The target was an AsnC family transcriptional regulator from Alphaproteobacteria.

Target sequence: MQTFFVEIKCRLGRTYSVASALADREIASEIYSTAGHYDVLAKFHVDDDVDIGHFVAAQVQTIPDIQDTRTIITFKAF

Starting nanobody, numbered sequentially along the chain: AVQLQASGGGFVQPGGSLRLSCAASGFHFSFYAMGWFRQAPGKEREFVSYISSSSHSTYYEDSVKGRFTISRDNSKNTVYLQMNSLRAEDTATYYCAAALNKEDVINNPLYWGQGTQVTVSS

Predicted starting complex, target first:
Amino acid sequence: MQTFFVEIKCRLGRTYSVASALADREIASEIYSTAGHYDVLAKFHVDDDVDIGHFVAAQVQTIPDIQDTRTIITFKAF
Amino acid sequence: AVQLQASGGGFVQPGGSLRLSCAASGFHFSFYAMGWFRQAPGKEREFVSYISSSSHSTYYEDSVKGRFTISRDNSKNTVYLQMNSLRAEDTATYYCAAALNKEDVINNPLYWGQGTQVTVSS
């Protein structure tokens, strides 16, 4: 199982609709609104043989009104 | 709408074979791990087999190892269960299930199929 995070920058005024669309896809284990440069932080758990880059492109970056994403790969949970 | 449509069940004599199919739609199949479960009347649903999203990893419950083979065809959005050397105790409704990872397929699947009946008797 691979765990990673995606920070999402949304078009101005579109954060709720982006977060709602992501929640409706039922692909993230946790979704938060954030302050700072990014607007949404989402956590994912996928199988070891899933290509994370392809998954993010197909399942996250296809949501309307996303301007940018930043994928955070993790190694170990404490 | 998400659908998992299991088929291929039927009546078979002990020692016989069946191949179950589960056709998926409404989600990006190639990102999901798949599993098979079974439930006999009056018993709890039990895990049978798991296959990873790209087929690199498979797992089998001990009672079916060497007799059952899970496979998938991501171009057809379908997972299969080849059941050989069937026994009376394999009689159950068989369900396919999907989740994004192995732990969730086994413990808390996101999507379930309708089920298909397998009956093994003389």
């Amino acid at each position: 199982m691979q765990t990673f995070f995606v920070e999402i920058k949304c078009r101005l005024g579109r954060t709720y609709s982006v977060a709602s669309a992501l929640a409706d896809r039922e692909i993230a284990s946790e979704i938060y609104s954030t302050a700072g440069h990014y607007d949404v932080l989402a956590k994912f758990h996928v199988d070891d043989d899933v290509d994370i880059g392809h998954f993010v492109a197909a399942q996250v970056q296809t949501i309307p009104d996303i301007q940018d994403t930043r994928t955070i790969i993790t190694f170990k949970a404490f | 709408a998400v659908q998992l449509q299991a088929s291929g069940g039927g009546f078979v004599q002990p020692g016989g074979s069946l191949r179950l199919s589960c056709a998926a739609s409404g989600f990006h199949f190639s990102f999901y791990a798949m599993g098979w479960f079974r439930q006999a009347p009056g018993k709890e649903r039990e895990f049978v087999s798991y296959i990873s999203s790209s087929s690199h990893s498979t797992y089998y419950e001990d009672s079916v190892k060497g007799r059952f083979t899970i496979s998938r065809d991501n171009s057809k959005n379908t997972v299969y269960l080849q059941m050989n050397s069937l026994r009376a105790e394999d009689t159950a409704t068989y369900y396919c299930a999907a989740a994004l990872n192995k732990e969730d397929v086994i413990n808390n699947p996101l999507y379930w199929g309708q089920g298909t009946q397998v009956t093994v008797s003389s």

All structures and outcomes below were computational predictions of the binding interface, not measurements.

## Mutant 1: p.Ser54Gly

The edit p.Ser54Gly, in the binder's CDR2 loop, was predicted to stabilize the complex. Ser54 had rested against Asp49, in a loop of the target, and hydrogen-bonded to it through the backbone. Glycine gave up the packing but kept the bond, so the serine side chain appeared dispensable, although the contacts did not explain the gain. This mutant became the working design.

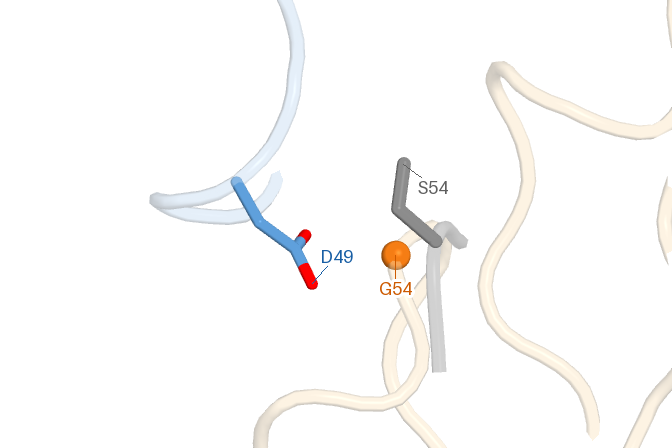
The p.Ser54Gly edit beside target Asp49, with the old side chain in gray, the new residue in orange and the target in blue. The close-ups each come from a single predicted structure, whose polar contacts are dashed; a bond that most other predictions lack is treated as absent in the text.

## Mutant 2: p.Ser55Tyr

With p.Ser55Tyr, at the next CDR2 position, predicted binding was much weaker. Serine and tyrosine each only grazed target Asp49, so direct contacts offered no explanation. The loop may have accommodated a bulky ring poorly. Ser55 was retained.

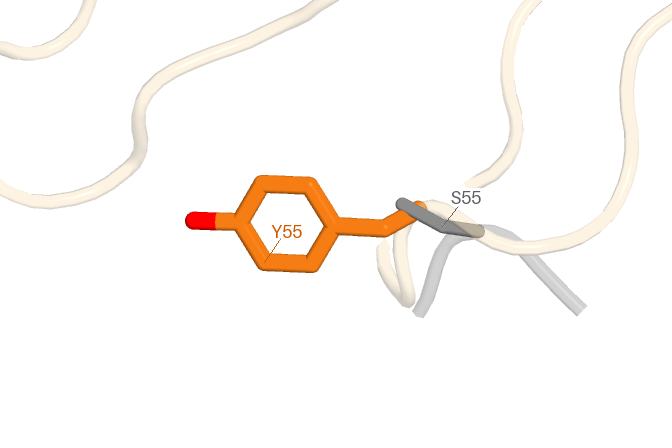
The p.Ser55Tyr edit, with no target residue near enough to be drawn.

## Mutant 3: p.His56Ser

The CDR2 mutant p.His56Ser outperformed the working design in silico. Histidine had simply leaned on target Asp49. Serine preserved that contact and added hydrogen bonds from its side chain and backbone, while the backbone of binder Ser55 also bonded to Asp49. A small hydroxyl side chain probably let the loop gather its donors around the carboxylate. The edit was carried forward.

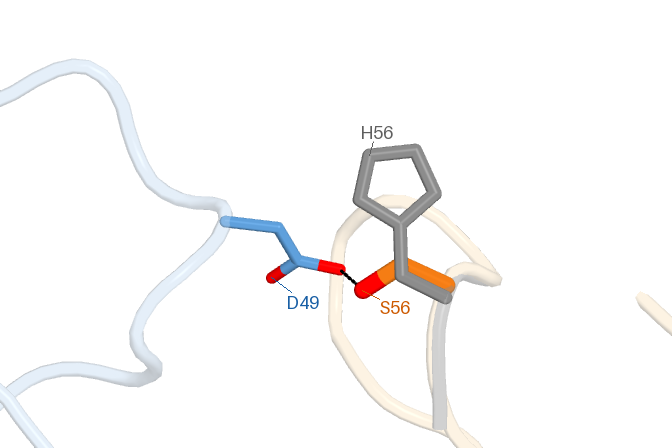
The p.His56Ser edit beside target Asp49.

## Mutant 4: p.Phe31Ser

In CDR1, p.Phe31Ser was computed to be strongly unfavorable. The phenyl ring had lain across His54, Phe55, Ala58 and Gln59 on a target helix, whereas serine reached only Phe55. Binder His28 now touched target Ala58, and binder Tyr32 hydrogen-bonded to target Gln59, but these gains apparently could not replace the broad nonpolar contact. Phe31 stayed.

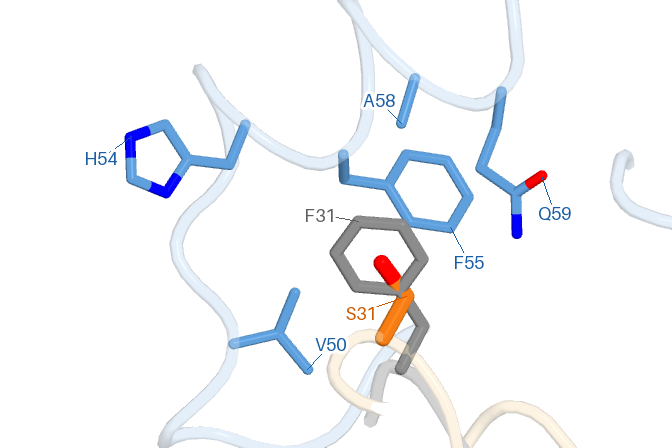
The p.Phe31Ser edit with target Val50, His54, Phe55, Ala58 and Gln59.

## Mutant 5: p.Gly54Arg

Predicted binding was essentially unchanged by p.Gly54Arg in CDR2. Arginine kept the backbone hydrogen bond to target Asp49 and added packing against it, while binder Ser55 lost its backbone bond to that residue. Despite the opposite charges, no salt bridge formed, suggesting that this position worked mainly through its backbone. The working design kept glycine.

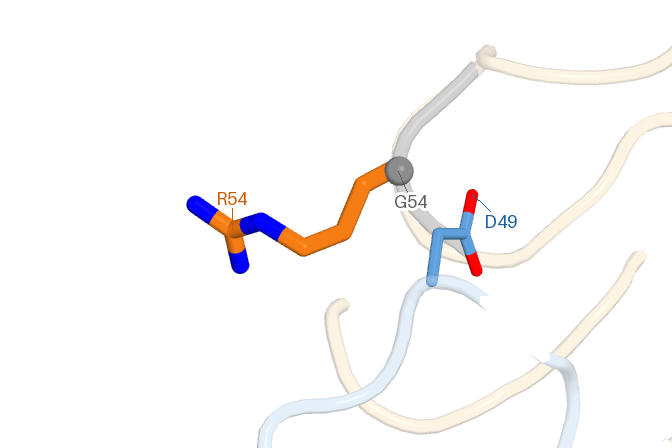
The p.Gly54Arg edit beside target Asp49.

## Mutant 6: p.Ser52Lys

The CDR2 edit p.Ser52Lys was predicted to destabilize the complex severely. Serine had hydrogen-bonded to target Asp49, whereas lysine lay against target Asp47. Binder Tyr50 also lost its bond to Asp47, and the backbones of binder Ser55 and Ser56 lost theirs to Asp49, although binder Phe31 gained contact with target Val50. The long side chain probably disrupted a closely fitted polar network, and the edit was dropped.

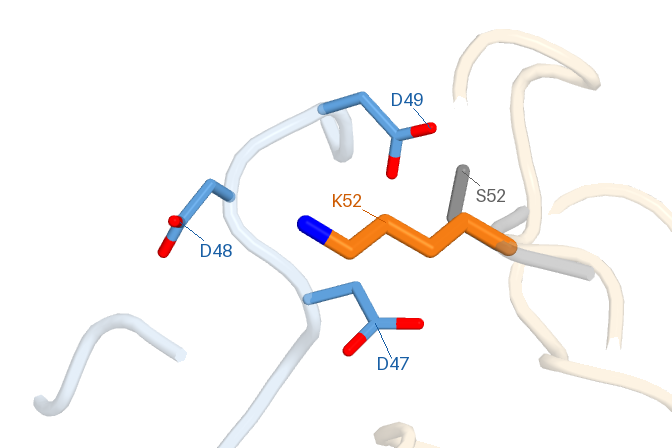
The p.Ser52Lys edit with target Asp47, Asp48 and Asp49.

## Mutant 7: p.Ser52Arg

At the same position, p.Ser52Arg underperformed in silico by a wide margin. Arginine packed against target Asp47 and Asp49 and formed salt bridges with them. However, the serine's hydrogen bond disappeared, as did those from binder Tyr50 to Asp47 and from binder Ser56 to Asp49. Complementary charge seemed to be worth less here than well-placed neutral donors, and Ser52 remained.

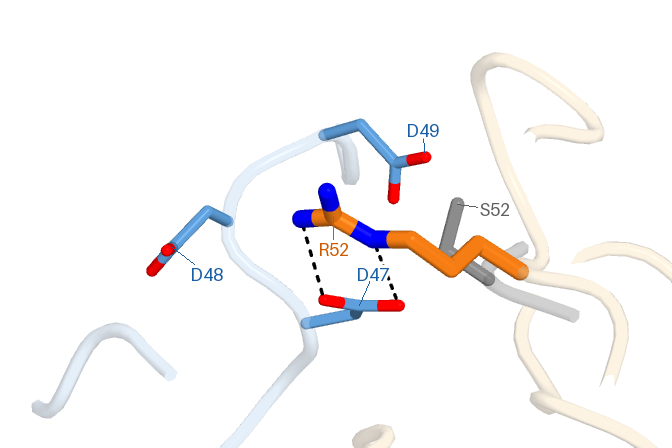
The p.Ser52Arg edit with target Asp47, Asp48 and Asp49.

## Mutant 8: p.Ser52Tyr and p.Ser53His

Together, the CDR2 edits p.Ser52Tyr and p.Ser53His were computed to be highly unfavorable. In the working design, Ser52 bonded to target Asp49, and Ser53 lightly brushed target Asp47, Asp49 and Val50. The mutant could not be placed reliably on the target, so its contacts were unknown. Crowding by the rings was plausible, but neither edit could be blamed individually. Both were discarded.

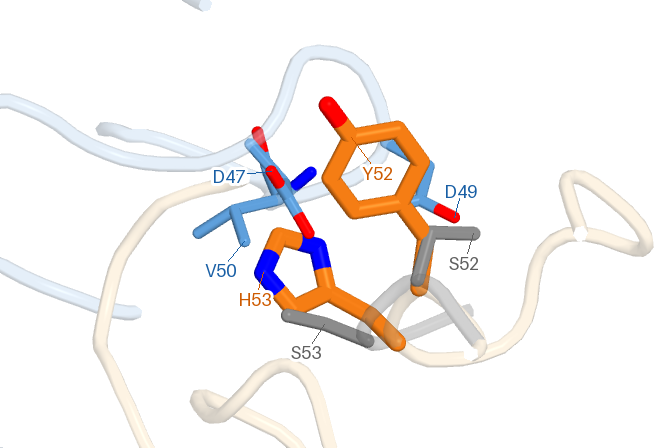
The p.Ser52Tyr and p.Ser53His edits, laid onto the working design's pose, with target Asp47, Asp49 and Val50.

## Mutant 9: p.Ser53Ala and p.Gly54Gln

Combining p.Ser53Ala and p.Gly54Gln in CDR2 made predicted binding stronger. Where Ser53 had made only glancing contacts, Ala53 formed a backbone hydrogen bond to target Asp47. Gln54 kept the backbone bond to target Asp49 and added packing against it. These gains apparently outweighed the loss of binder Ser55's backbone bond to Asp49, though the share due to each edit was unresolved. Both entered the working design alongside Ser56.

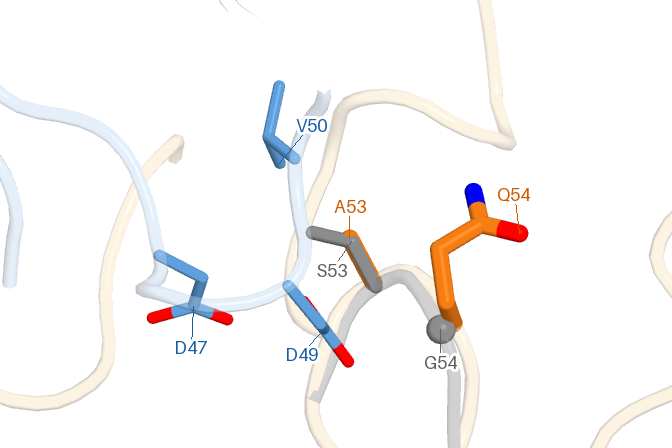
The p.Ser53Ala and p.Gly54Gln edits with target Asp47, Asp49 and Val50.

## Mutant 10: p.Ser52Arg and p.Leu100Ile

A mutant carrying p.Ser52Arg in CDR2 and p.Leu100Ile in CDR3 greatly underperformed the new working design in silico. Ser52 had bonded to target Asp49, while Leu100 had packed against target Ile27 and Phe55 and shared a backbone-to-backbone hydrogen bond with target Asp47. No trustworthy model of the mutant complex emerged. The arginine, already damaging alone, probably contributed, and neither edit was kept.

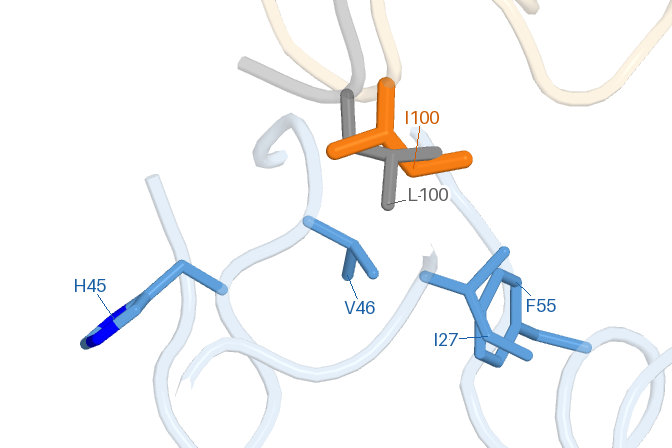
The p.Leu100Ile edit with target Ile27, His45, Val46 and Phe55.

## Mutant 11: p.Leu100Ile and p.Tyr111Lys

Predicted binding was far weaker when p.Leu100Ile was paired with p.Tyr111Lys, also in CDR3. Isoleucine still touched target Phe55 but lost target Ile27 and the backbone bond with target Asp47. Tyr111 had skimmed target Arg25 and Glu26, whereas lysine found no lasting partner. Binder Phe31 gained contact with target Val50. Branching next to the backbone may have made isoleucine a poor substitute for leucine, but its effect was not isolated. Both edits were set aside.

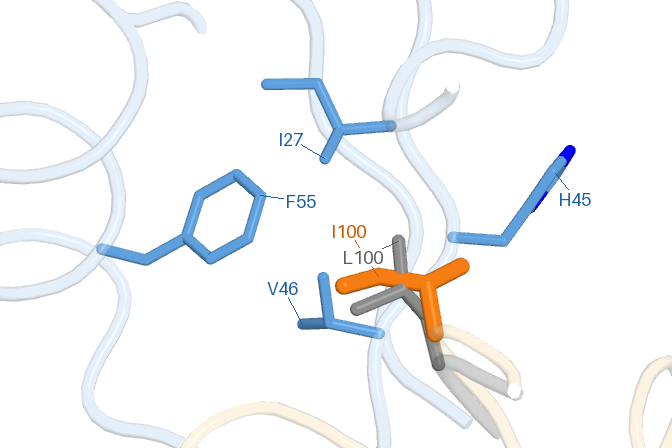
The p.Leu100Ile edit among target Ile27, His45, Val46 and Phe55.

## Mutant 12: p.Ala53Arg

Back in CDR2, p.Ala53Arg was predicted to destabilize the complex greatly. Alanine had sat close enough to target Asp47 to bond through its backbone, which may have left little room for arginine. That explanation remained tentative because the mutant's position on the target was uncertain. Ala53 was retained.

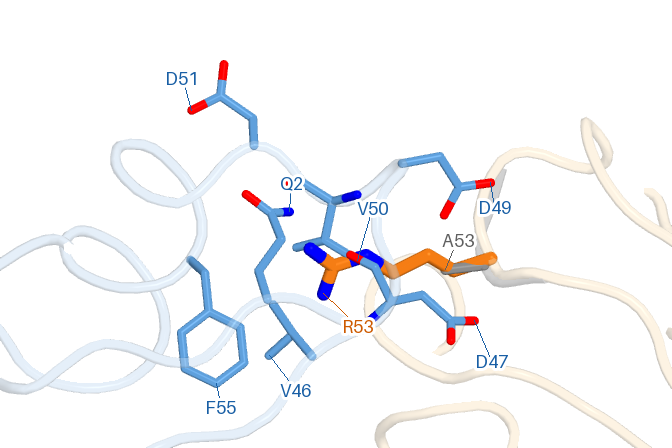
The p.Ala53Arg edit, laid onto the working design's pose, with target residues including Val46, Asp47, Asp49, Val50 and Phe55.

## Mutant 13: p.His28Thr

The CDR1 edit p.His28Thr was computed to be roughly neutral. Histidine had rested against Gln59 on the target helix, and threonine hydrogen-bonded to it instead. The interactions seemed to be of similar worth, and the working design kept His28.

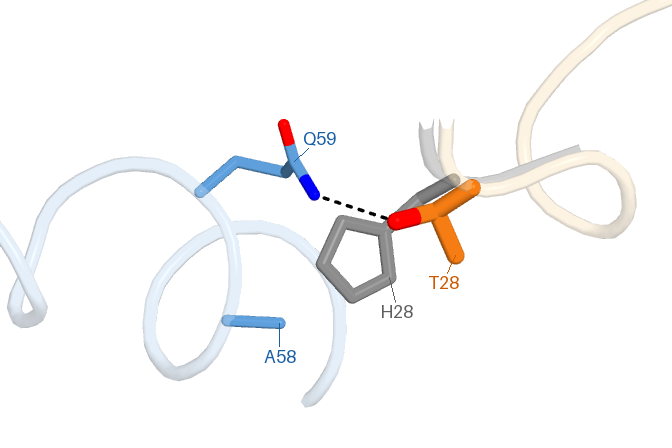
The p.His28Thr edit with target Ala58 and Gln59.

## Mutant 14: p.Ser56Thr

With p.Ser56Thr in CDR2, the binder performed about as well in silico as the working design. Threonine reproduced serine's packing and its backbone and side-chain hydrogen bonds to target Asp49, although binder His28 lost contact with target Gln59. The shared hydroxyl was probably what mattered, with the extra methyl group merely tolerated. Ser56 stayed.

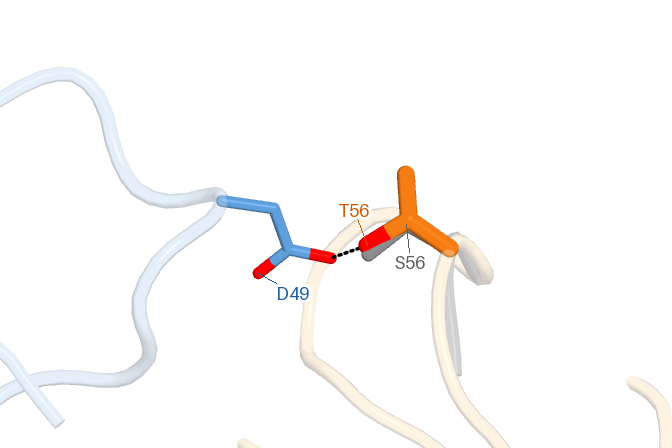
The p.Ser56Thr edit beside target Asp49.

## Mutant 15: p.Tyr50Met

Predicted binding was weaker with p.Tyr50Met in CDR2. Tyrosine had hydrogen-bonded to target Asp47, whereas methionine made no persistent contact with the target. Its side chain has no donor to offer a carboxylate, which likely accounted for the decline. The edit was not adopted.

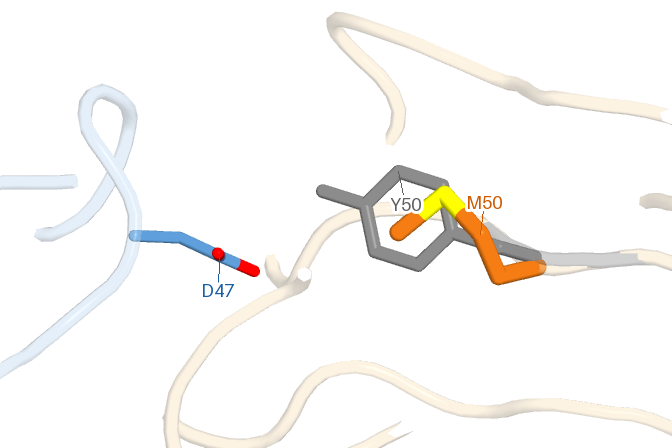
The p.Tyr50Met edit beside target Asp47.

## Mutant 16: p.Ala33Asn and p.Glu103Phe

The combination of p.Ala33Asn in CDR1 and p.Glu103Phe in CDR3 was computed to be very unfavorable. Ala33 had made only marginal contact with target Asp47, as had Glu103 with target Met1. The mutant gave no dependable binding arrangement, so contacts could neither explain the loss nor assign it to one edit. The working design was left as it stood.

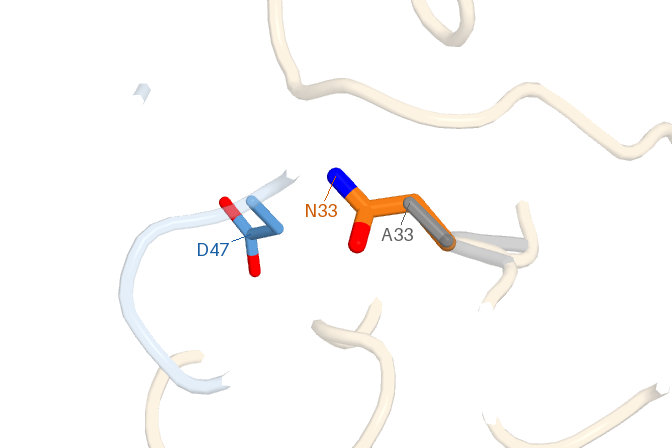
The p.Ala33Asn edit beside target Asp47.

## Mutant 17: p.Phe31Ile

The CDR1 mutant p.Phe31Ile underperformed badly in silico. Isoleucine held on to target Phe55 and Gln59 but no longer reached His54 or Ala58 on the same helix. Binder Ala53 also lost its backbone bond to target Asp47, and binder Leu100 lost contact with Phe55. Hydrophobicity alone thus seemed insufficient without the breadth of the flat ring. Phe31 was kept.

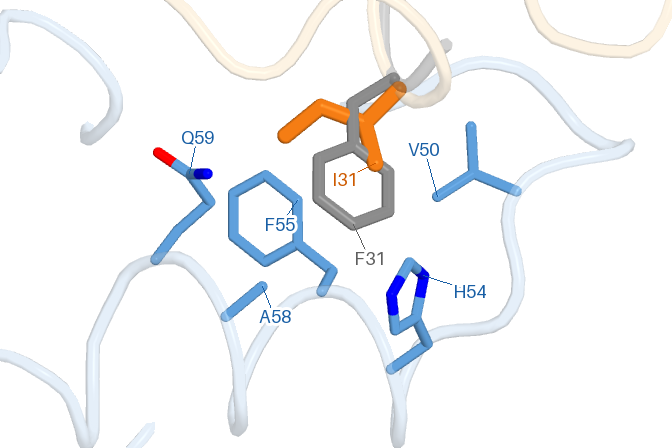
The p.Phe31Ile edit with target Val50, His54, Phe55, Ala58 and Gln59.

## Mutant 18: p.Asn101Met

In CDR3, p.Asn101Met was predicted to destabilize the complex sharply. Like asparagine, methionine packed against target Met1, His45 and Val46, but it could not hydrogen-bond to the strand backbone at His45. Binder Tyr50 and Leu100 lost their bonds to target Asp47, Leu100 parted from target Phe55, and binder Glu103 came near the like-charged Asp47. A new contact between binder Phe31 and target Val50 did not compensate. The asparagine amide probably held CDR3 in register, and the edit was rejected.

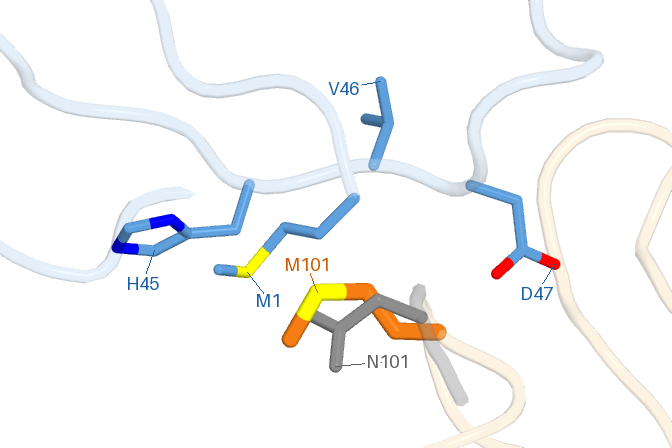
The p.Asn101Met edit with target Met1, His45, Val46 and Asp47.

## The resulting design

Mutant 9 ranked highest in the series. It differed from the starting nanobody by p.Ser53Ala, p.Ser54Gln and p.His56Ser. Its predicted binding was much stronger than that of the start, and its interface was modelled with confidence.

Final sequence: AVQLQASGGGFVQPGGSLRLSCAASGFHFSFYAMGWFRQAPGKEREFVSYISAQSSSTYYEDSVKGRFTISRDNSKNTVYLQMNSLRAEDTATYYCAAALNKEDVINNPLYWGQGTQVTVSS

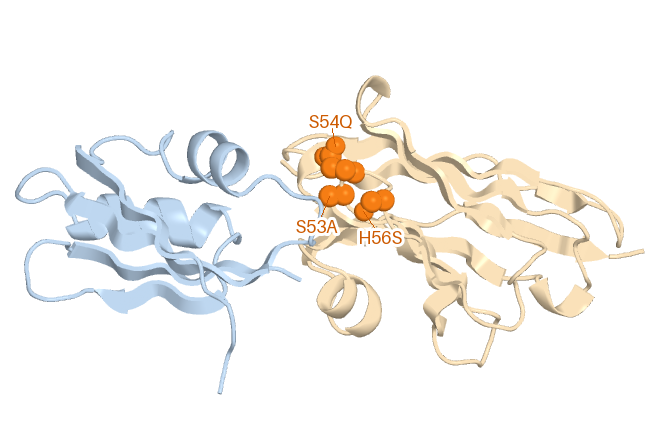
The whole final complex, with the target in pale blue, the binder in pale orange and the side chains that differ from the start as orange spheres.

## What the predictions favored

At the target's acidic loop, the predictions favored neutral hydrogen-bond donors, many of them in the binder's backbone. Target Asp47 was held by binder Tyr50 and the backbones of Ala53, Leu100 and Lys102. Target Asp49 was held by binder Ser52, Ser56 and the backbone of Gln54. The preferred binder had tyrosine at 50, serine at 52, small residues at 53 and 55, and serine or threonine at 56. Position 54 accepted very different sizes, and position 28 took histidine or threonine.

Elsewhere, the predictions favored particular shapes: an aromatic ring at binder position 31 to cover the target helix, and an asparagine amide at 101 to bond to the target strand. Leucine at 100 spanned target Ile27 and Phe55 and appeared worth keeping, though it was only ever changed alongside another edit.

The models argued against bulky side chains at binder positions 52, 53 and 55, including the positive ones at 52 and 53 that the acidic loop might seem to invite. They also disfavored shrinking the ring at 31 or replacing the hydrogen-bonding side chains at 50 and 101 with nonpolar ones.